Student: The target is a thioesterase domain-containing protein from unclassified Spirochaetota.

Target sequence: MDILELKPGYSSVTMTVKDEHLNAAECCHGGVIFSLADVAFALACNSHGTLAVALEMSISFLKAVPPGETITAFCTERHKGKSTGSYTIEVTDSTQNLVALLKTTAFRKGTSLFHIS

Starting minibinder: SEDIRERFEELKKALQKLREENEDDDDDDEVDEEDVEEAESLASELLEALGEYNSYQASFFEAILKAASKSSDGEIILLLFAILIQLLAQALQ

Here is the predicted structure of the unmutated complex.
């Protein structure tokens, strides 16, 4: 897994699908695709320096992913409220076809991400 | 274990040192690379000592450390370590 980009309200993360990621149909398990998207979401929603937690995550699985494929999650902040953020995550394959789409909401706690007790 | 807690405290101190360097410098490209390397080494040692992460969490932590080592942006480096430390704090509870 590699972080390709991180900036305020945006992230991209990539991975290669291996045999350990496969379901019984020998395609990438939906949980693996979701987990990659969740990593991109965690990076983007915490990118403002305030500790953030997920409120809502909704996923549509749009295309099966074979082993050996590279998938990339792109998280974009669509709205930055006072205490909440709304995000879309697009997961694409190596030919830039959409394999999953997410809509997510984060709650930013009043705690600085840099406050380390 | 006390060894893991001591390693975690050392990592938190290393992050605080990087924060102070970034606040004192006008150019965020001037974060001390030796201090970044120390924080990375402490994080890697702590992750190895924990030894029981699932492979996906381990991949995420390794991706954070790799991104921090490649970045020349002090704000991004600090953000990555802060995210890592918050995730580790949750795992240790």
């Amino acid at each position: 897994m590699d972080i390709l980009e991180l900036k305020p309200g945006y992230s991209s993360v990539t991975m290669t699908v291996k045999d350990e990621h496969l379901n019984a149909a020998e395609c990438c398990h939906g949980g693996v695709i979701f987990s990659l998207a969740d990593v991109a979401f965690a990076l983007a929603c915490n990118s403002h320096g305030t500790l953030a937690v997920a409120l809502e995550m909704s996923i549509s699985f749009l295309k099966a992913v074979p082993p050996g494929e590279t998938i990339t999650a792109f998280c974009t902040e669509r709205h930055k409220g006072k205490s909440t953020g709304s995000y879309t995550i697009e997961v694409t394959d190596s030919t830039q076809n959409l394999v999953a789409l997410l809509k997510t909401t984060a709650f930013r706690k009043g705690t600085s991400l840099f406050h380390i007790s | 274990s006390e060894d893991i807690r001591e390693r975690f405290e050392e990592l938190k101190k290393a992050l605080q040192k990087l924060r102070e360097e970034n606040e004192d410098d006008d150019d965020d490209d001037e974060v001390d690379e030796e201090d970044v390397e120390e924080a990375e080494s402490l994080a890697s040692e702590l992750l190895e000592a924990l030894g029981e992460y699932n492979s996906y969490q381990a991949s995420f932590f390794e991706a954070i450390l790799k991104a921090a080592s490649k970045s020349s942006d002090g704000e991004i480096i600090l953000l990555l370590f802060a995210i890592l430390i918050q995730l580790l704090a949750q795992a240790l509870q």

Tutor: All structures and effects here are model predictions, untested by experiment.

Student: In the binder's third helix, A67 rests against target I3. What does A67M do?

Tutor: It is predicted to be neutral. Methionine also reaches target E5 and L6, but binder Q86 loses a backbone hydrogen bond, perhaps offsetting that. The starting design remains the parent.

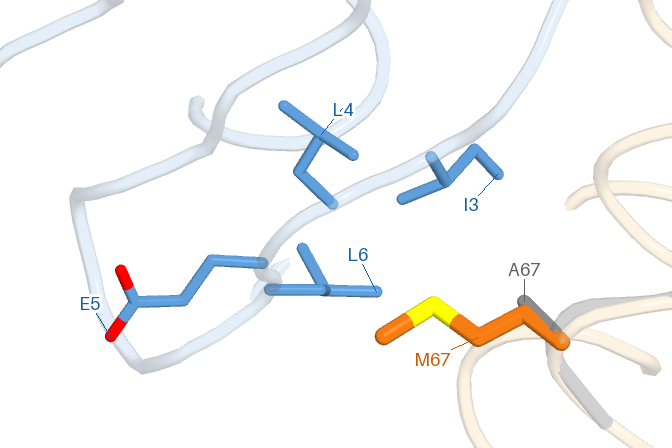
A67M near target I3, E5 and L6, with the old side chain gray, the new one orange and target residues blue. The close-ups each come from a single predicted structure, whose polar contacts are dashed; some don't hold up in repeat predictions, and the text doesn't count them.

Student: What about Y56F, L80E and A82F together? Y56 touches target M1, S35 and V39 and hydrogen-bonds to the backbone of S35 and L36. L80 meets target L6, and A82 meets L113 and F114.

Tutor: Predicted affinity decreases sharply, and the variant has no reliable bound arrangement. Removing a hydroxyl, putting charge against a leucine and crowding a small site could each contribute.

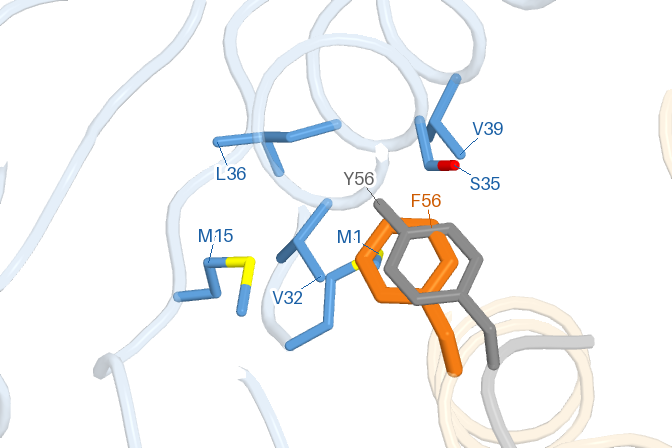
Y56F with target M1, S35, L36 and V39.

Student: Next are S59A, I64L and L78E. S59 contacts target M1, I64 grazes I3, and L78 lies against F114.

Tutor: That is a predicted loss. All three keep their partners, but binder Q86 loses both backbone hydrogen bonds. Glutamate is probably a poor neighbor for the F114 ring, though its effect isn't isolated.

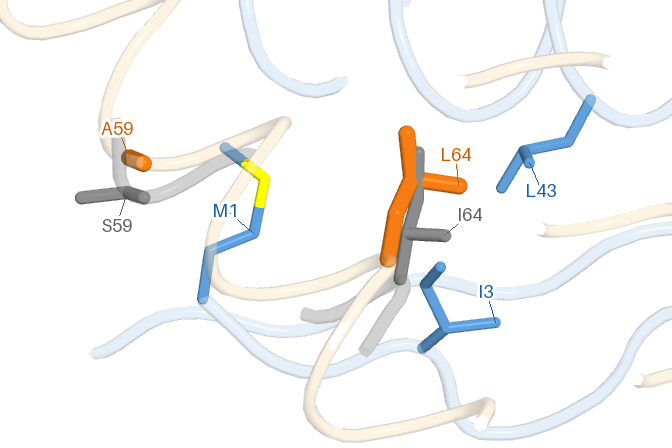
I64L and S59A with target M1, I3 and L43.

Student: And L79V, Q86N and A89K, in helix four? L79 touches target L6 and S47. Q86 touches L51 and bonds to the backbone of L113 and H115, while A89 has no consistent partner.

Tutor: Predicted affinity increases, so this becomes the parent. V79 makes only light contacts, N86 keeps the L113 bond and meets target I116, and K89 hydrogen-bonds to S117. Together they may hold the target's C-terminal loop better.

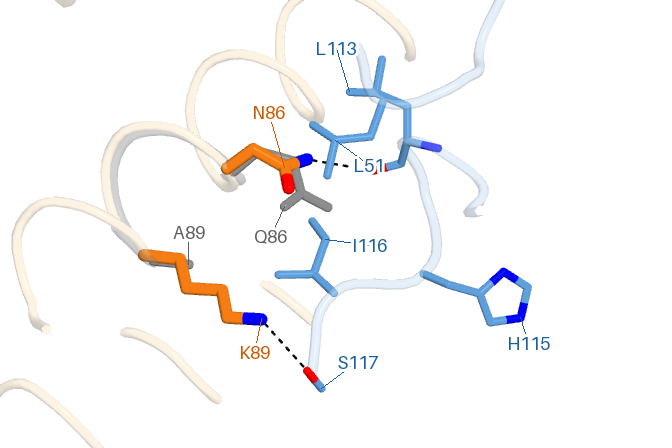
Q86N and A89K with target L113, I116 and S117.

Student: In helix one, F8 and L15 brush target I116, while K12 lies against it and bonds to its backbone. How do F8Q, K12S and L15Q fare?

Tutor: They bring a large predicted loss. None of the new residues holds a contact, and binder N86 loses its L113 bond. Target I116 likely needs nonpolar cover, which even lysine's long stem can supply.

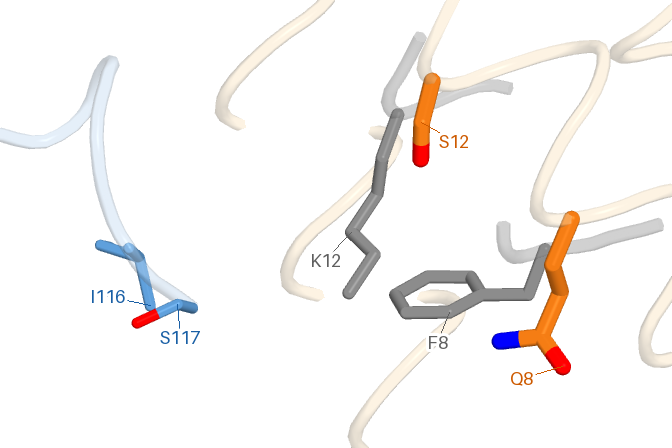
K12S and F8Q with target I116 and S117.

Student: Back at A67, beside target I3, what about A67R?

Tutor: Predicted affinity is essentially unchanged, and the parent stays. Arginine keeps I3 and bonds to the target's L4 backbone. Since methionine is also tolerated, this position seems to have room without rewarding length.

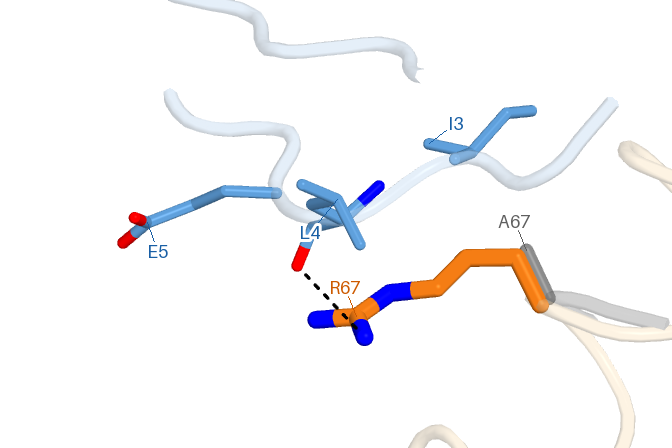
A67R with target I3, L4 and E5.

Student: Consider S55T, N86F and K89R. S55 skims target E20, N86 bonds to L113 and touches I116, and K89 bonds to S117.

Tutor: The combination is predicted to diminish binding. T55 changes little and R89 still bonds to S117, but F86 trades both contacts for target L51. Phenylalanine's side chain cannot replace asparagine's hydrogen bond, which may explain the loss.

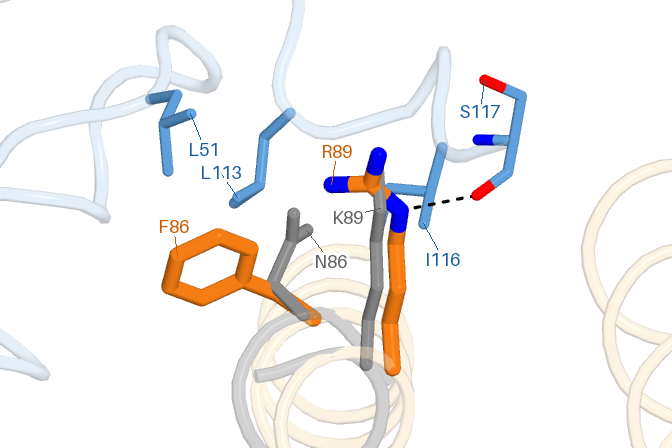
N86F and K89R with target L51, L113, I116 and S117.

Student: What happens with R19K, F60V and A82W? R19 touches target F114, F60 covers M1, V39 and L43, and A82 sits against L113 and F114.

Tutor: Predicted affinity falls steeply. K19 retains F114, but V60 no longer reaches L43. W82 extends to target I116, while binder N86 loses both its contacts. Tryptophan may be pushing the loop away as valine leaves a gap.

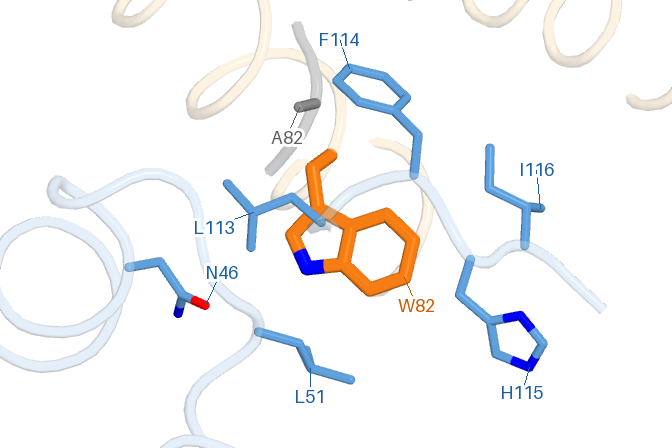
A82W with target L113, F114 and I116.

Student: I64 only grazes target I3. What does I64Y do alone?

Tutor: It is predicted to be strongly deleterious. Tyrosine reaches target V39 and L43, but binder Y56 loses M1, M15 and its S35 backbone bond, though it gains another bond to S35. In this parent, the ring may fit only by shifting helix three.

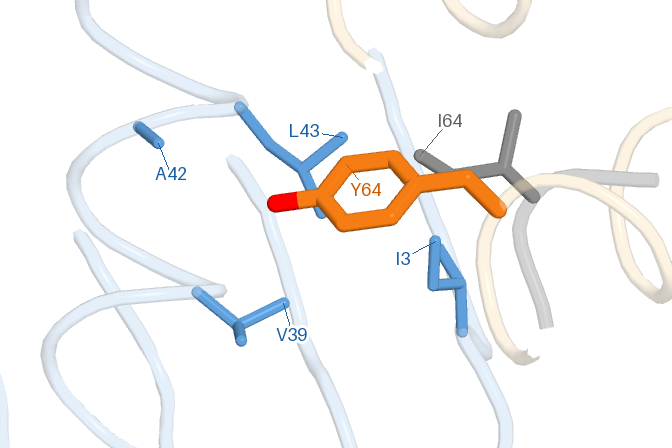
I64Y with target I3, V39 and L43.

Student: E75, in helix four, has no lasting target contact. What about E75Y?

Tutor: This is a predicted gain, and it is carried forward. Tyrosine hydrogen-bonds to the backbone of target S47, H48 and G49 and lies against S47 and F114. It likely suits a spot that offers both backbone polar groups and an aromatic neighbor.

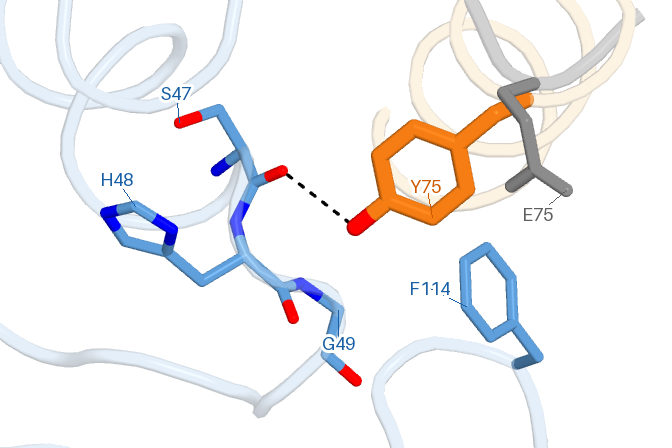
E75Y with target S47, H48, G49 and F114.

Student: L87 also lacks a regular partner. Does L87K matter?

Tutor: Its predicted effect is neutral. Lysine finds no stable contact either, so the position seems peripheral, and the parent keeps leucine.

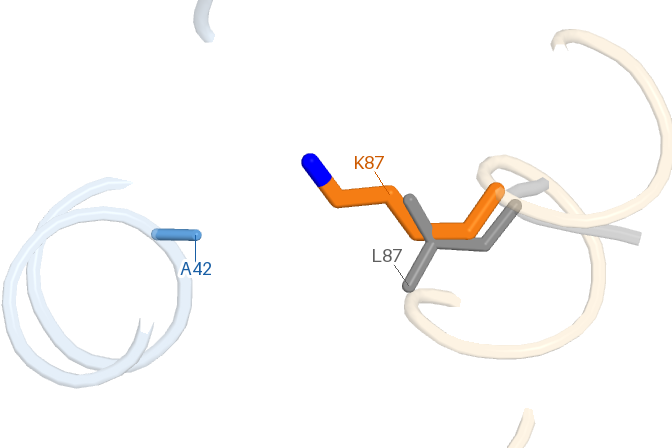
L87K near target A42.

Student: Take I64A, I83F and N86Y. I64 brushes target I3, I83 contacts L43, N46 and L113, and N86 bonds to L113 and touches I116.

Tutor: The predicted loss is large, with no dependable bound structure to inspect. Two new rings may overcrowd helix four's contact face, but the three effects can't be separated.

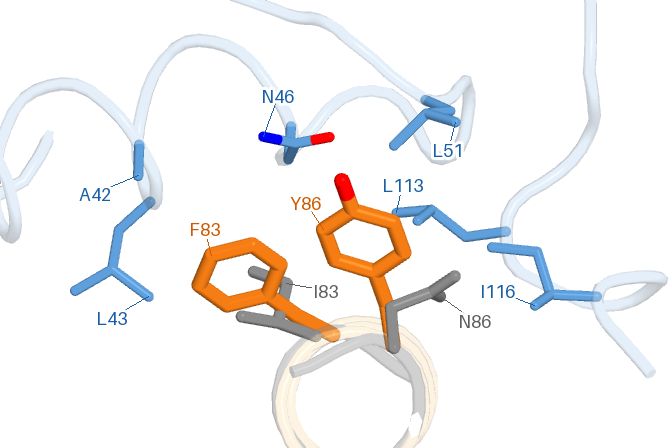
I83F and N86Y with target L43, N46, L113 and I116.

Student: What about I64Y with I76K and L80Y? I64 still grazes target I3, and I76 and L80 both touch L6.

Tutor: This set is predicted to boost binding and becomes the parent. Y64 covers target I3, V39 and L43, and Y80 covers I3, L6 and L43. K76 keeps L6 and bonds to its backbone. Binder Q16 and R19 gain bonds to target F114 and S112.

I64Y alone is a large predicted loss, and Y56 sheds contacts both times. The surroundings, now including Y75, probably make the difference, perhaps by letting Y64 and Y80 share one hydrophobic patch.

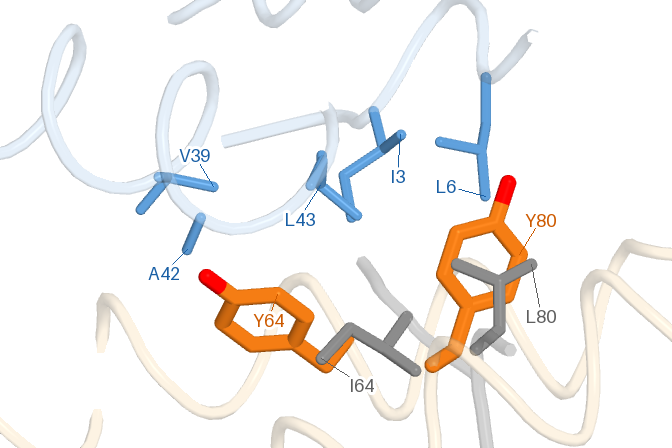
L80Y and I64Y with target I3, L6, V39 and L43.

Student: Next come R19I, K66R and I83V. R19 bonds to target S112 and touches F114, K66 forms a salt bridge with D2, and I83 meets L43 and N46.

Tutor: Predicted affinity decreases. R66 keeps the salt bridge, but I19 gives up the S112 bond and V83 falls short of L43. Binder I85 and N86 also lose target I116. A looser hold on both the target's helix and its terminal loop is the likely cause.

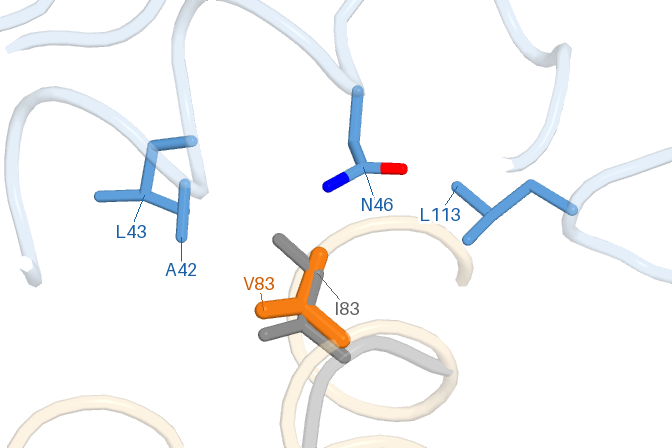
I83V with target L43, N46 and L113.

Student: A63 sits against target M1 and I3. How does A63L turn out?

Tutor: It is predicted to diminish binding greatly. Leucine keeps M1 but swaps I3 for V39, and binder L15, Q16 and Y56 lose contacts. The space probably suits only a small residue, so extra bulk shifts the binder.

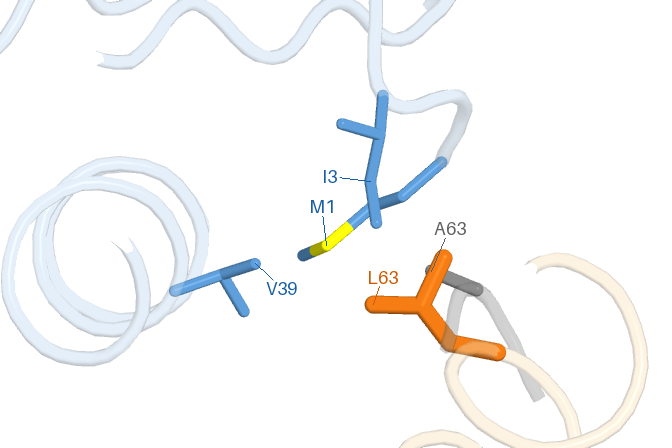
A63L with target M1, I3 and V39.

Student: K70 forms a salt bridge with target D2. And K70R?

Tutor: There is no appreciable predicted change, so lysine stays. Arginine makes the same bridge, suggesting either positive side chain serves.

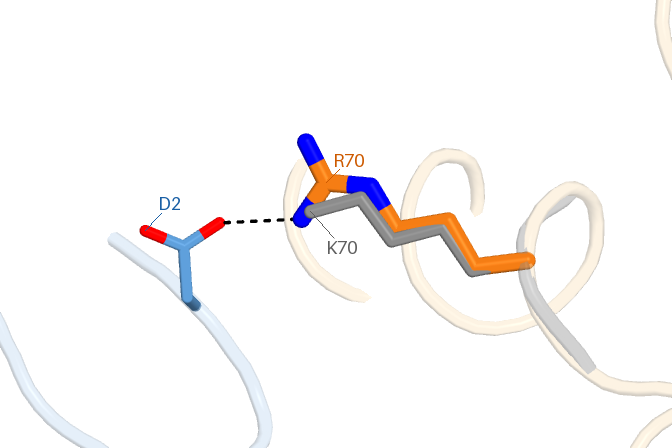
K70R with target D2.

Student: What of K66R, A82S and L87K? K66 pairs with target D2, A82 touches L113 and F114, and L87 has no settled partner.

Tutor: Together they are predicted to be deleterious. R66 keeps D2 and K87 gains a salt bridge with target D38, but S82 loses F114, and binder L15, Q16 and R19 lose contacts with that same loop. L87K alone is neutral in an earlier parent, so I suspect the polar serine, though R66 isn't excluded.

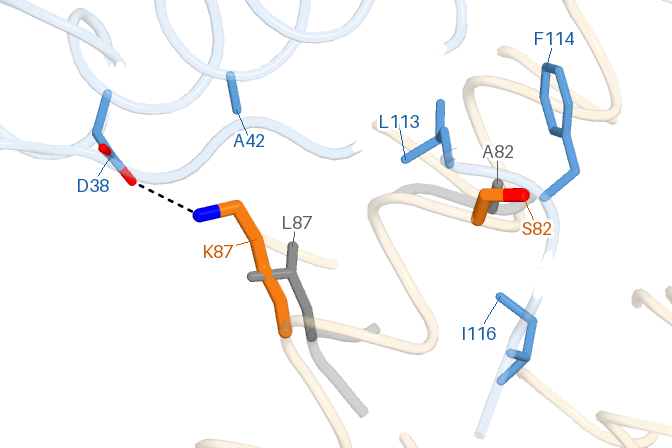
A82S and L87K with target D38, L113 and F114.

Student: Which design is best overall?

Tutor: The current parent, carrying I64Y, E75Y, I76K, L79V, L80Y, Q86N and A89K. It has a confidently modelled interface and a large predicted gain over the start.

Final sequence: SEDIRERFEELKKALQKLREENEDDDDDDEVDEEDVEEAESLASELLEALGEYNSYQASFFEAYLKAASKSSDGYKILVYFAILINLLKQALQ

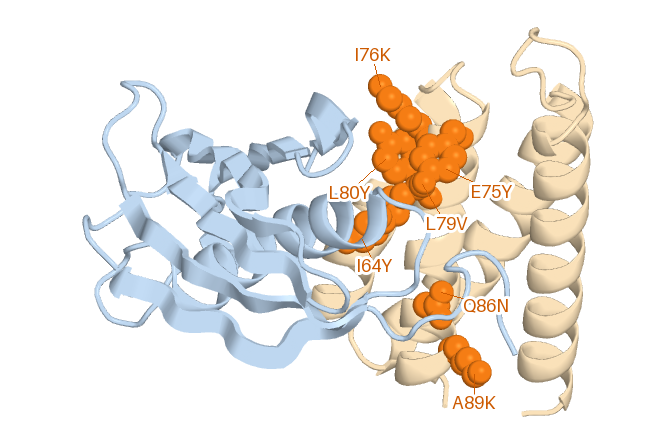
The final complex, with the target pale blue, the binder pale orange and side chains that differ from the start as orange spheres.

Student: So what does this target want from a binder?

Tutor: The predictions favor covering two regions. The hydrophobic patch of target M1, I3, L6, V39 and L43 takes binder F60, I83 and the Y64 and Y80 pair, with alanine at 63. Around it, Y56 bonds to target S35, K76 bonds to the L6 backbone, and positive residues at 66 and 70 pair with D2.

The target's loop from S112 to S117 favors nonpolar contact from binder K12, L15, L78, V79, A82 and I85, with hydrogen bonds from K12, Q16, R19 and K89, and a compact polar residue at 86. Y75, the only single mutation with a predicted gain, links target F114 to the backbone around S47.

The predictions argue against bulk at 63 and against Y64 on its own. Less certainly, because these come in combinations, they disfavor replacing A82, putting rings at 86, shrinking 60 or 83, and stripping nonpolar cover from target L6, F114 or I116.